# Redesigning a two-helix minibinder against a Cna B-type domain

## The target surface and the starting template

The target was a Cna B-type domain-containing protein from Bacillus, of which the chain below may be a single domain. Domains of this family are best known from the surface proteins of Gram-positive bacteria.

Target sequence: PVAGYESKVSGTDITNTKVAKLTVEGTKTWNDNQATDRPSSIKVDLLQNGKVVDIKEVTAETNWKYTFEKLQAYDAEGKAYKYGVKEQPVAGYESKVKGYDITNTKVGET

The binder covered a face built from strands and the loops beside them. The strands offered D45, L47, K51, V52, K86, Y93, E94 and S95; the loops offered N49, G50, K79, K82, the run from P89 to G92, and V107. This surface is rich in lysine, with small nonpolar patches at L47, V52 and P89 to A91, and a lone acid at E94.

The starting template was a 90-residue minibinder that met this face with two helices.

Starting binder sequence: LSLYEAFMEELRDIFQNFIGMVAYNLEQMKKLRKSAAAVKASGKSKKKKRKELRQLRQQFRSVMRQLYDDIQDFFADIREALAAYRAALQ

On helix 1, the binder's E10 and D13 formed salt bridges with target K82 and K79, M21 lay against L47, and Y24 sat among D45, L47, V52 and K86, with an H-bond to D45. On helix 2, Q59 covered P89, V90 and A91, S62 and Q66 reached the strand at E94 and S95, R65 paired with E94, and D70 paired with K86.

Structures and outcomes alike were computed, not measured, so the effects described here are likely but unverified. Each variant was compared with the template, meaning the best design up to that point.

## Q16D

The Q16D swap on helix 1 was predicted to leave binding essentially unchanged, and the template was kept. Q16 had only grazed target N49, and D16 did the same. A charge gained at the margin of the interface, with no partner, probably had little to act on.

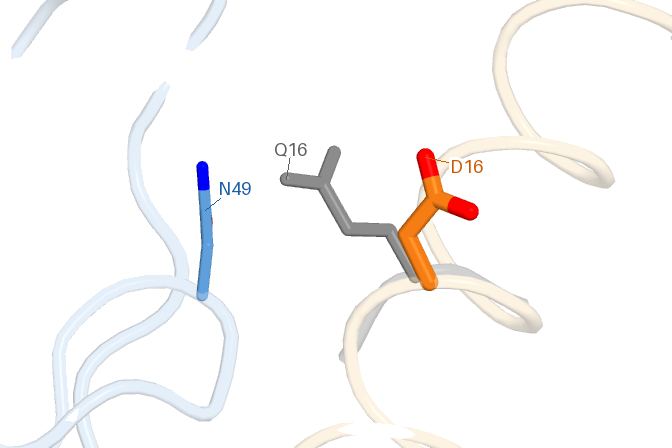
Close-up of Q16D beside target N49, with the old side chain in gray, the new one in orange and the target's residue in blue. In every panel, a dashed line is a polar contact in that particular model; the text follows the consensus of the predictions, so the two can differ.

## Y24N

Replacing the helix 1 tyrosine in Y24N was predicted to impair binding severely, so the template stood. Y24 had rested on target D45, L47, V52 and K86 and H-bonded to D45. With N24 the model could not place the binder reliably, so no new contacts can be described. Asparagine is smaller and has no aromatic ring, and it probably could not fill the same space.

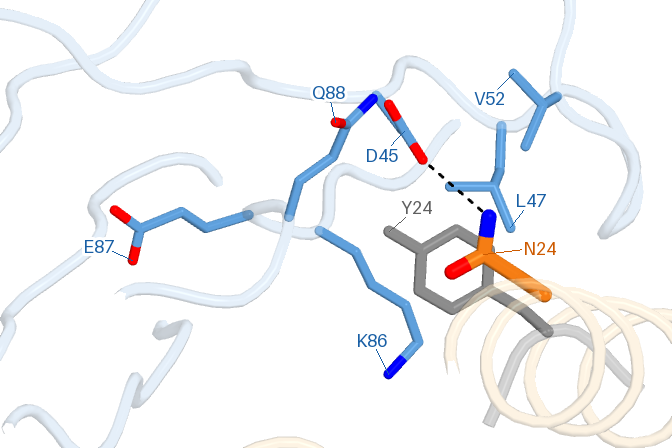
Close-up of Y24N with target D45, L47, V52, K86, E87 and Q88.

## Q66H

On helix 2, Q66H was predicted to bind more weakly, and the template was retained. The old glutamine H-bonded to the backbone of target S95. H66 kept that bond, added another to S95 and lay against the residue, while neighboring S62 lost its contact with E94. The bulkier ring may have cost more around it than it gained, though the contacts at position 66 alone would not have suggested a loss.

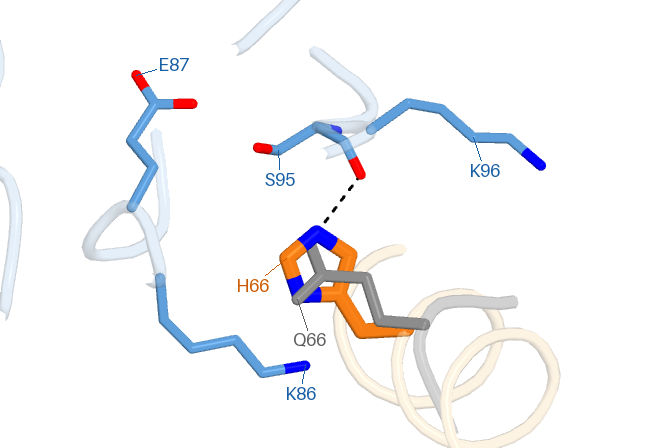
Close-up of Q66H with target K86, E87, S95 and K96.

## E9S/G20N

This pair of helix 1 swaps was predicted to improve binding, and E9S/G20N became the template. E9 had only brushed target K79, whereas S9 H-bonded to it. G20, which has no side chain, had scarcely met G50; N20 H-bonded to the backbone of N49 and lay against G50 and K51. M21 also gained contact with G50, while N17 lost K82 and Q28 lost P89. New polar contacts at both sites plausibly helped, but the two swaps were not separated.

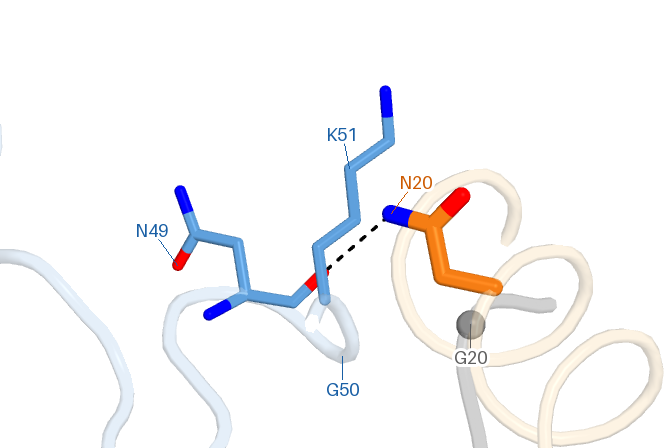
Close-up of G20N with target N49, G50 and K51.

## K51M/R65H

Both swaps lay on the binder's helix 2, and K51M/R65H was predicted to bind about as well as the template, which was not replaced. Binder residue 51 was at the fringe of target E109 before and after. R65 had been loosely placed near E94, and H65 H-bonded to that acid. Histidine can still offer a polar partner to E94, which may be why little changed.

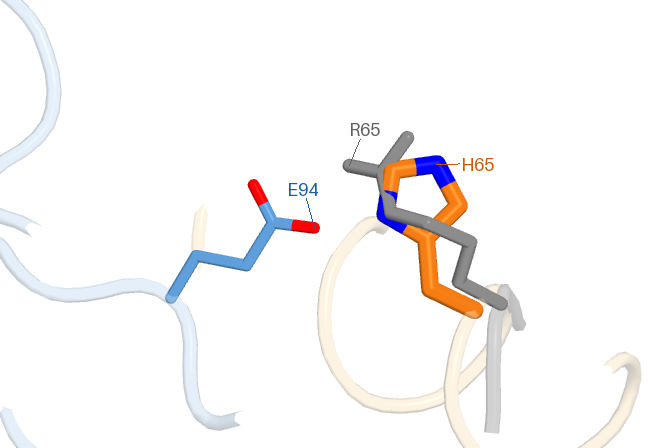
Close-up of R65H with target E94.

## N17T/D70W

Combining a helix 1 swap with one on helix 2, N17T/D70W was predicted to impair binding by a wide margin, and it was not carried forward. In the template, N17 H-bonded to the backbone of target G50 and D70 formed a salt bridge with K86. The variant had no dependable pose. Tryptophan cannot replace the negative charge that D70 offered K86, a likely source of trouble, but this pair does not show which swap was responsible.

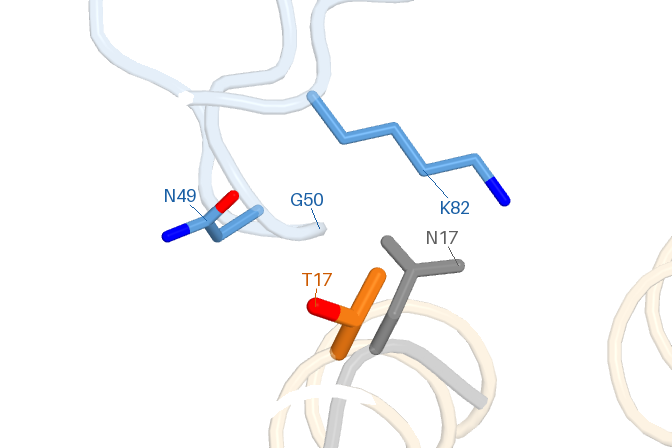
Close-up of N17T with target N49, G50 and K82.

## Q59M

The single helix 2 swap Q59M was predicted to bind more tightly, and it was adopted as the template. Q59 had covered target P89 and V90; M59 covered both and reached A91 as well. Because nothing else was altered, the gain belongs to this swap. A flexible, nonpolar side chain probably suits this nonpolar stretch better than glutamine's polar amide.

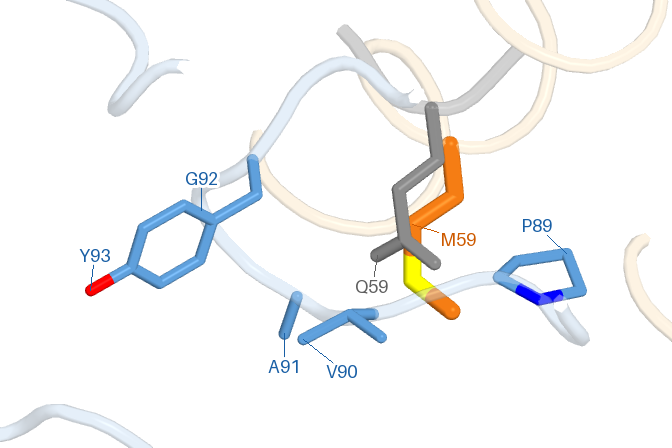
Close-up of Q59M with target P89, V90, A91, G92 and Y93.

## E10D/L32Y/K48R

The triple variant E10D/L32Y/K48R was predicted to impair binding, leaving the template in place. E10 had no steady contact in the current template, yet D10 formed a salt bridge with target K79. Binder residues 32 and 48 touched nothing on the target in either design. The contacts therefore do not explain the loss, and no one swap can be blamed.

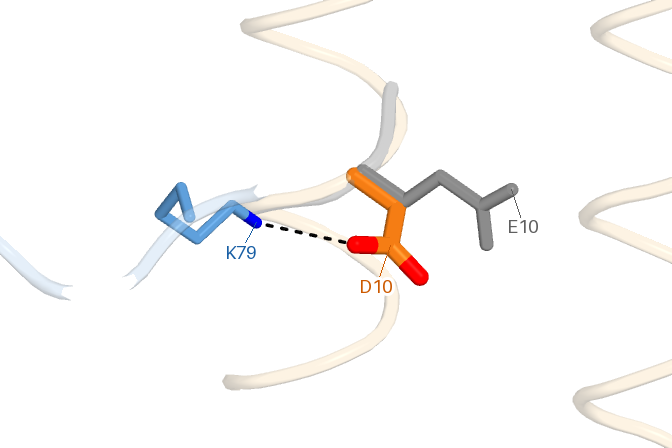
Close-up of E10D with target K79.

## D13E/Y24R/Q58S

With D13E/Y24R/Q58S, binding was predicted to be far weaker, and the template remained. D13 had paired with target K79, Y24 had occupied its site around D45, L47, V52 and K86, and Q58 had lain against V107. No trustworthy pose emerged for the variant. The loss of tyrosine's ring is a reasonable suspect, since Y24N alone had also failed badly in the predictions, but the other two swaps may have contributed.

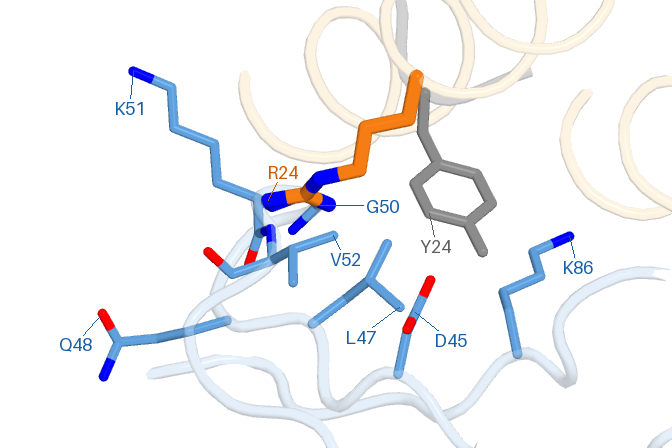
Close-up of Y24R, laid onto the earlier design's pose, with target D45, L47, Q48, G50, K51 and V52 and K86.

## Q28F/M59L

One swap on each helix made up Q28F/M59L, which was predicted to be much the weaker binder and was set aside. Q28 had only skimmed target D45 and P89, while F28 lay firmly against Q88 and P89. L59 held the same three residues as M59: P89, V90 and A91. M21 even gained K86, and Q58 an H-bond to the backbone of G92. On contacts alone the variant looked sound, so its large predicted loss is unexplained.

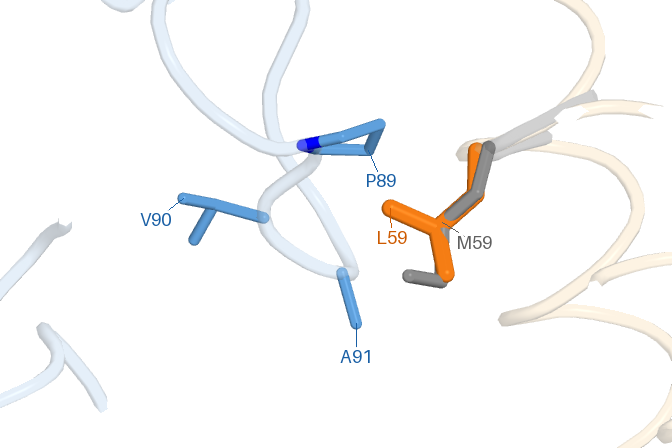
Close-up of M59L with target P89, V90 and A91.

## D13S/L32Y

Made on helix 1, D13S/L32Y was predicted to impair binding, and the template did not change. D13 had formed a salt bridge with target K79; S13 is uncharged and hardly reached it. That lost charge pairing is the likeliest reason visible at the interface. Still, L32Y, which made no steady target contact, had also been present in an earlier weaker variant, and its share is unknown.

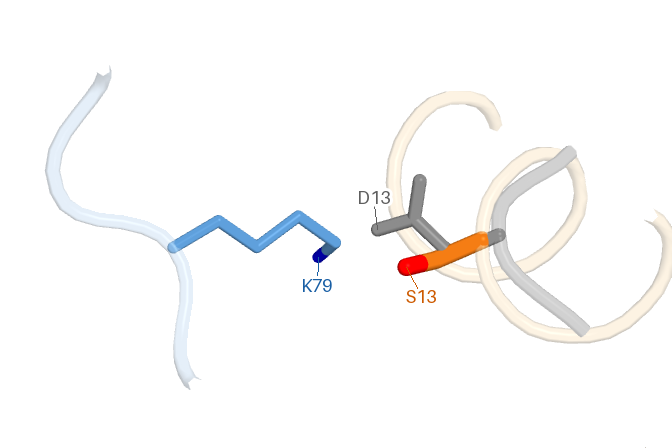
Close-up of D13S with target K79.

## A6Q/N17T/M21L

Three helix 1 swaps, A6Q/N17T/M21L, were together predicted to improve binding, and the variant became the template. Residue 6 had no steady target contact before or after. T17 stayed against target N49 but gave up N17's H-bond to the backbone of G50, and L21 kept G50 while losing L47. Contacts were lost rather than gained, so they do not account for the improvement, nor can it be assigned to one swap.

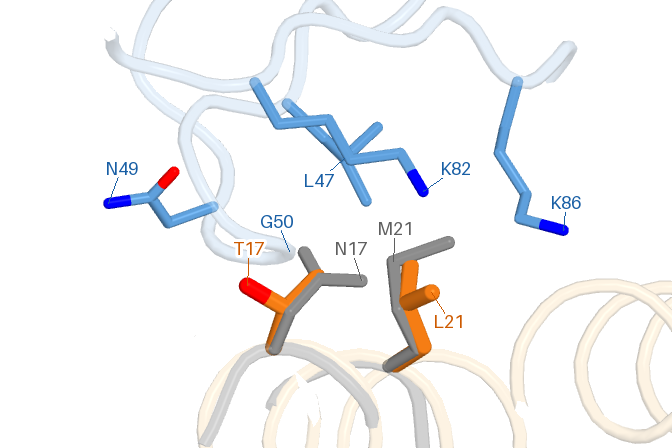
Close-up of N17T and M21L with target L47, N49, G50, K82 and K86.

## T17N/R65K

T17N/R65K, which restored asparagine at position 17, was predicted to be on a par with the template, so no replacement was made. N17 regained the H-bond to the backbone of target G50 and lay against K82, in place of T17's contact with N49. K65 kept both the packing and the salt bridge that R65 had made with E94. Lysine carries the same positive charge as arginine, consistent with the small effect.

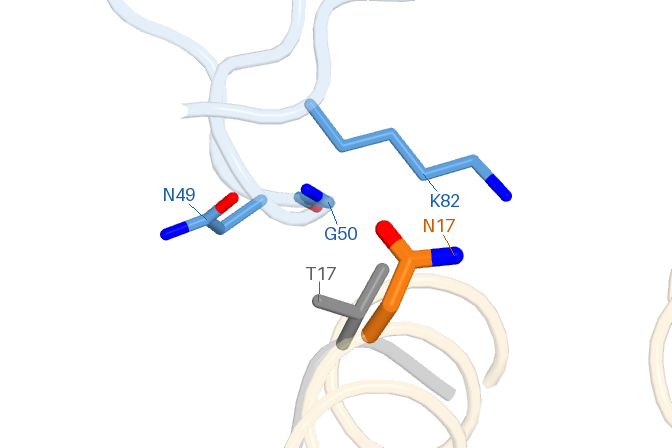
Close-up of T17N with target N49, G50 and K82.

## S62E/Q66S

Two helix 2 swaps, S62E/Q66S, were predicted to bind more tightly as a pair, and they were carried forward. E62 kept S62's packing on target E94 and its H-bond to the backbone of S95, despite bringing a like charge close to E94. S66 H-bonded to K86, which Q66 had barely met. Q58 gained H-bonds to the backbone of G92 and Y93, whereas R65 and D69 lost salt bridges with E94 and K96. The new polar contacts may have outweighed those losses, but the swaps were not tested apart.

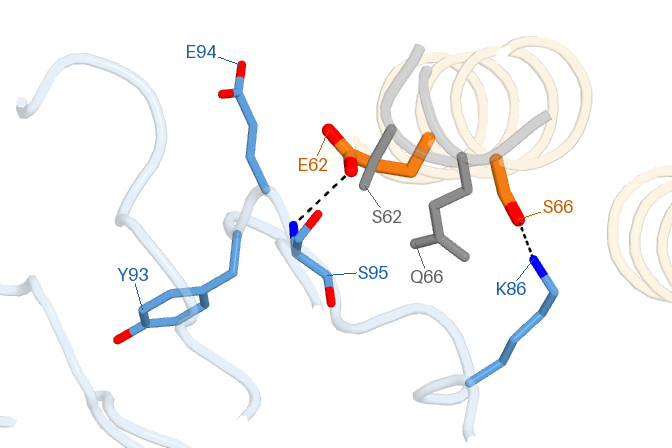
Close-up of S62E and Q66S with target K86, Y93, E94 and S95.

## S9V/Y24Q/E62L

The variant S9V/Y24Q/E62L was predicted to impair binding drastically, and the template was kept. S9 had H-bonded to target K79, Y24 had held its site around D45, L47, V52 and K86, and E62 had H-bonded to the backbone of S95. No pose could be trusted afterwards. Valine and leucine cannot make side-chain H-bonds, and glutamine lacks tyrosine's ring, so any of the three swaps could have contributed.

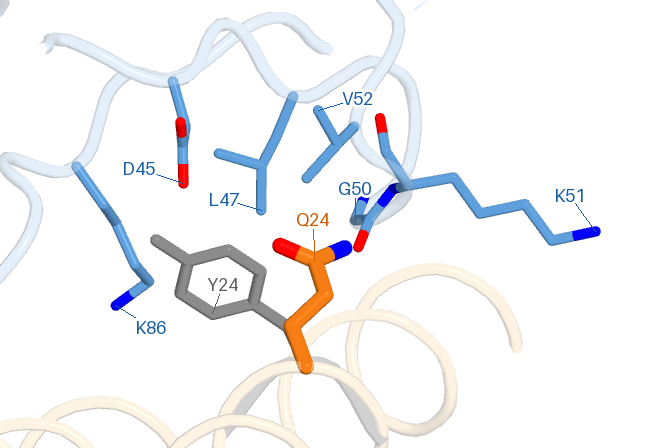
Close-up of Y24Q, laid onto the earlier design's pose, with target D45, L47, G50, K51, V52 and K86.

## R65E/D70P

On helix 2, R65E/D70P was predicted to bind far more weakly and was not adopted. R65 had sat loosely near target E94, and D70 had formed a salt bridge with K86. The binding pose was lost to the model. E65 would put a negative charge near acidic E94, and proline both removes D70's charge and tends to disrupt helices; the blame cannot be divided between them.

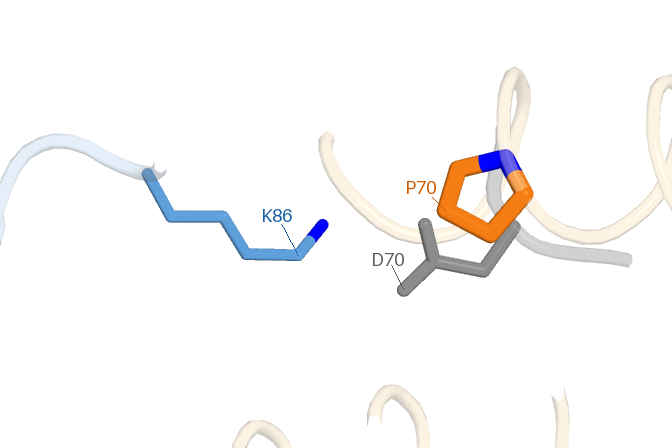
Close-up of D70P, laid onto the earlier design's pose, with target K86.

## T17N/Q58T/E62L

T17N/Q58T/E62L was predicted to cause a large loss of binding, and the template stood. N17 stayed against target N49 and H-bonded to the backbone of G50. Q58 had bonded to the backbone of G92 and Y93 and covered G92 and V107, but T58 made no steady contact. L62 still lay against E94 without E62's H-bond to the backbone of S95. The shorter threonine and the nonpolar leucine probably both cost polar contacts, in proportions that remain unknown.

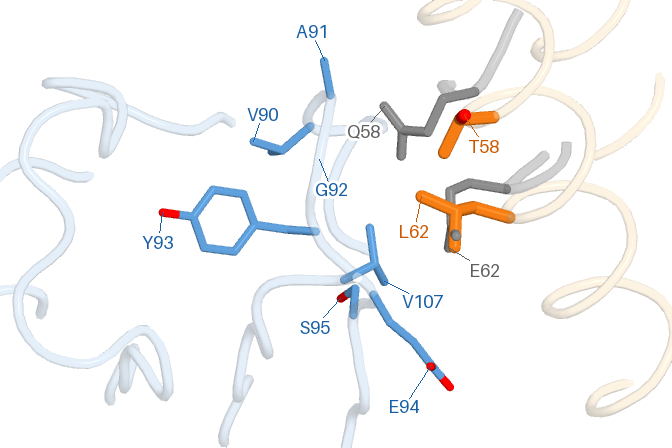
Close-up of Q58T and E62L with target V90, A91, G92, Y93, E94, S95 and V107.

## N20Y/L21S/M59Y

Swaps on both helices were joined in N20Y/L21S/M59Y, which was predicted to be a far poorer binder than the template and was dropped. N20 had H-bonded to the backbone of target N49 and lain against G50 and K51, L21 had covered G50, and M59 had covered P89, V90 and A91. The model gave no reliable pose. Tyrosine is bulkier and more rigid than either residue it replaced, which may have made it hard to fit, but the three effects cannot be separated.

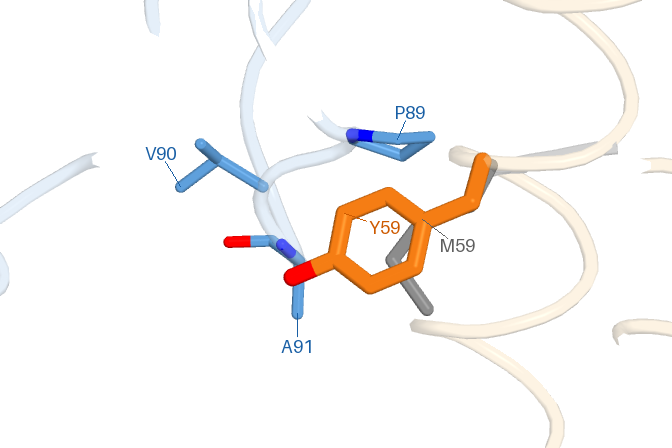
Close-up of M59Y, laid onto the earlier design's pose, with target P89, V90 and A91.

## S9Y/Y24H

With S9Y/Y24H on helix 1, binding was predicted to suffer a large loss, and the template was unchanged. S9 had H-bonded to target K79, and Y24 had kept its contacts with D45, L47, V52 and K86. Again the binder could not be placed with confidence. Histidine is aromatic but smaller than tyrosine and lacks its hydroxyl, so it may not have filled the site; the bulky Y9 could also have interfered.

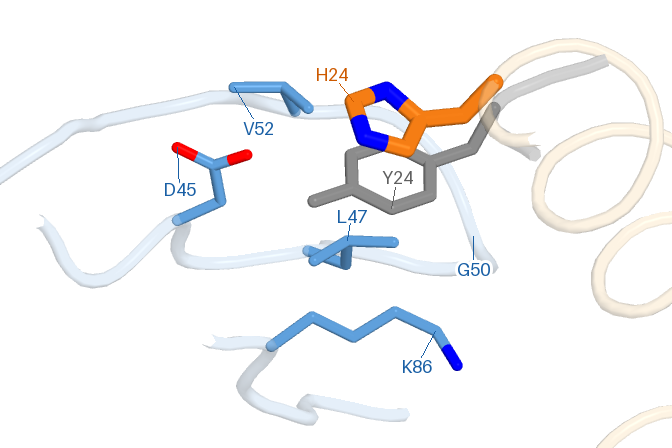
Close-up of Y24H, laid onto the earlier design's pose, with target D45, L47, G50, V52 and K86.

## The best design and what this target wants

The best design was the variant that emerged from S62E/Q66S. It differed from the starting binder by A6Q, E9S, N17T, G20N, M21L, Q59M, S62E and Q66S, and was predicted to bind far more tightly.

Best binder sequence: LSLYEQFMSELRDIFQTFINLVAYNLEQMKKLRKSAAAVKASGKSKKKKRKELRQLRQMFREVMRSLYDDIQDFFADIREALAAYRAALQ

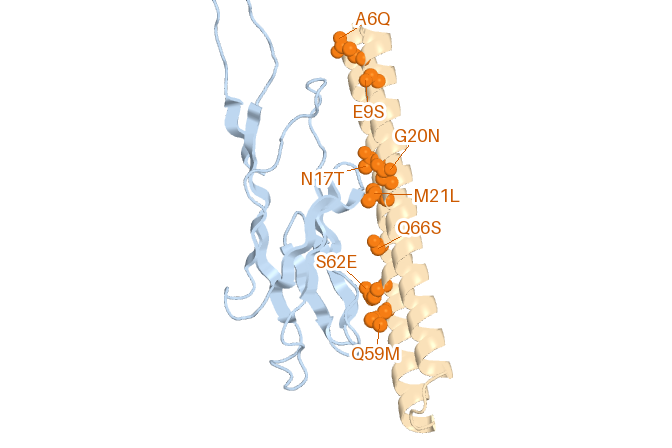
The whole complex, with the target in pale blue, the binder in pale orange and the side chains that differ from the start as orange spheres.

The predictions favor, above all, a tyrosine at binder position 24, set among target D45, L47, V52 and K86. Asparagine alone was enough for a large predicted loss, and arginine, glutamine and histidine fared as badly in combinations. The next clearest lesson is at position 59, where methionine, tested alone, beat glutamine over P89, V90 and A91. Leucine and tyrosine there appeared only in much weaker combinations, so greasiness or bulk alone should not be assumed to suffice.

The target's lysines appear to call for acids placed opposite them. D70 faced K86, and both variants that removed it were predicted to fail badly; D13 faced K79, and both variants that changed it were weaker, even the one that kept the charge with glutamate. Other swaps were present each time, so these remain cautious preferences. Near E94, arginine, lysine and histidine at position 65 looked interchangeable, while glutamate appeared only in a failed pair.

Small or polar side chains seem to suit the remaining contacts. The predictions favor S9 by K79 and N20 by N49 and G50, introduced together, and likewise E62 and S66 along the strand at S95 and K86. Q58 is worth keeping for its reach to the backbone of G92 and Y93. Position 17 accepted asparagine or threonine, and position 21 worked with methionine or leucine.

What the predictions advise against is trimming Y24, removing the acid at D70, or putting leucine at position 62, though only the first was tested in isolation. They also warn against judging by contacts alone: Q28F/M59L kept or gained contacts and was still predicted to bind far more weakly.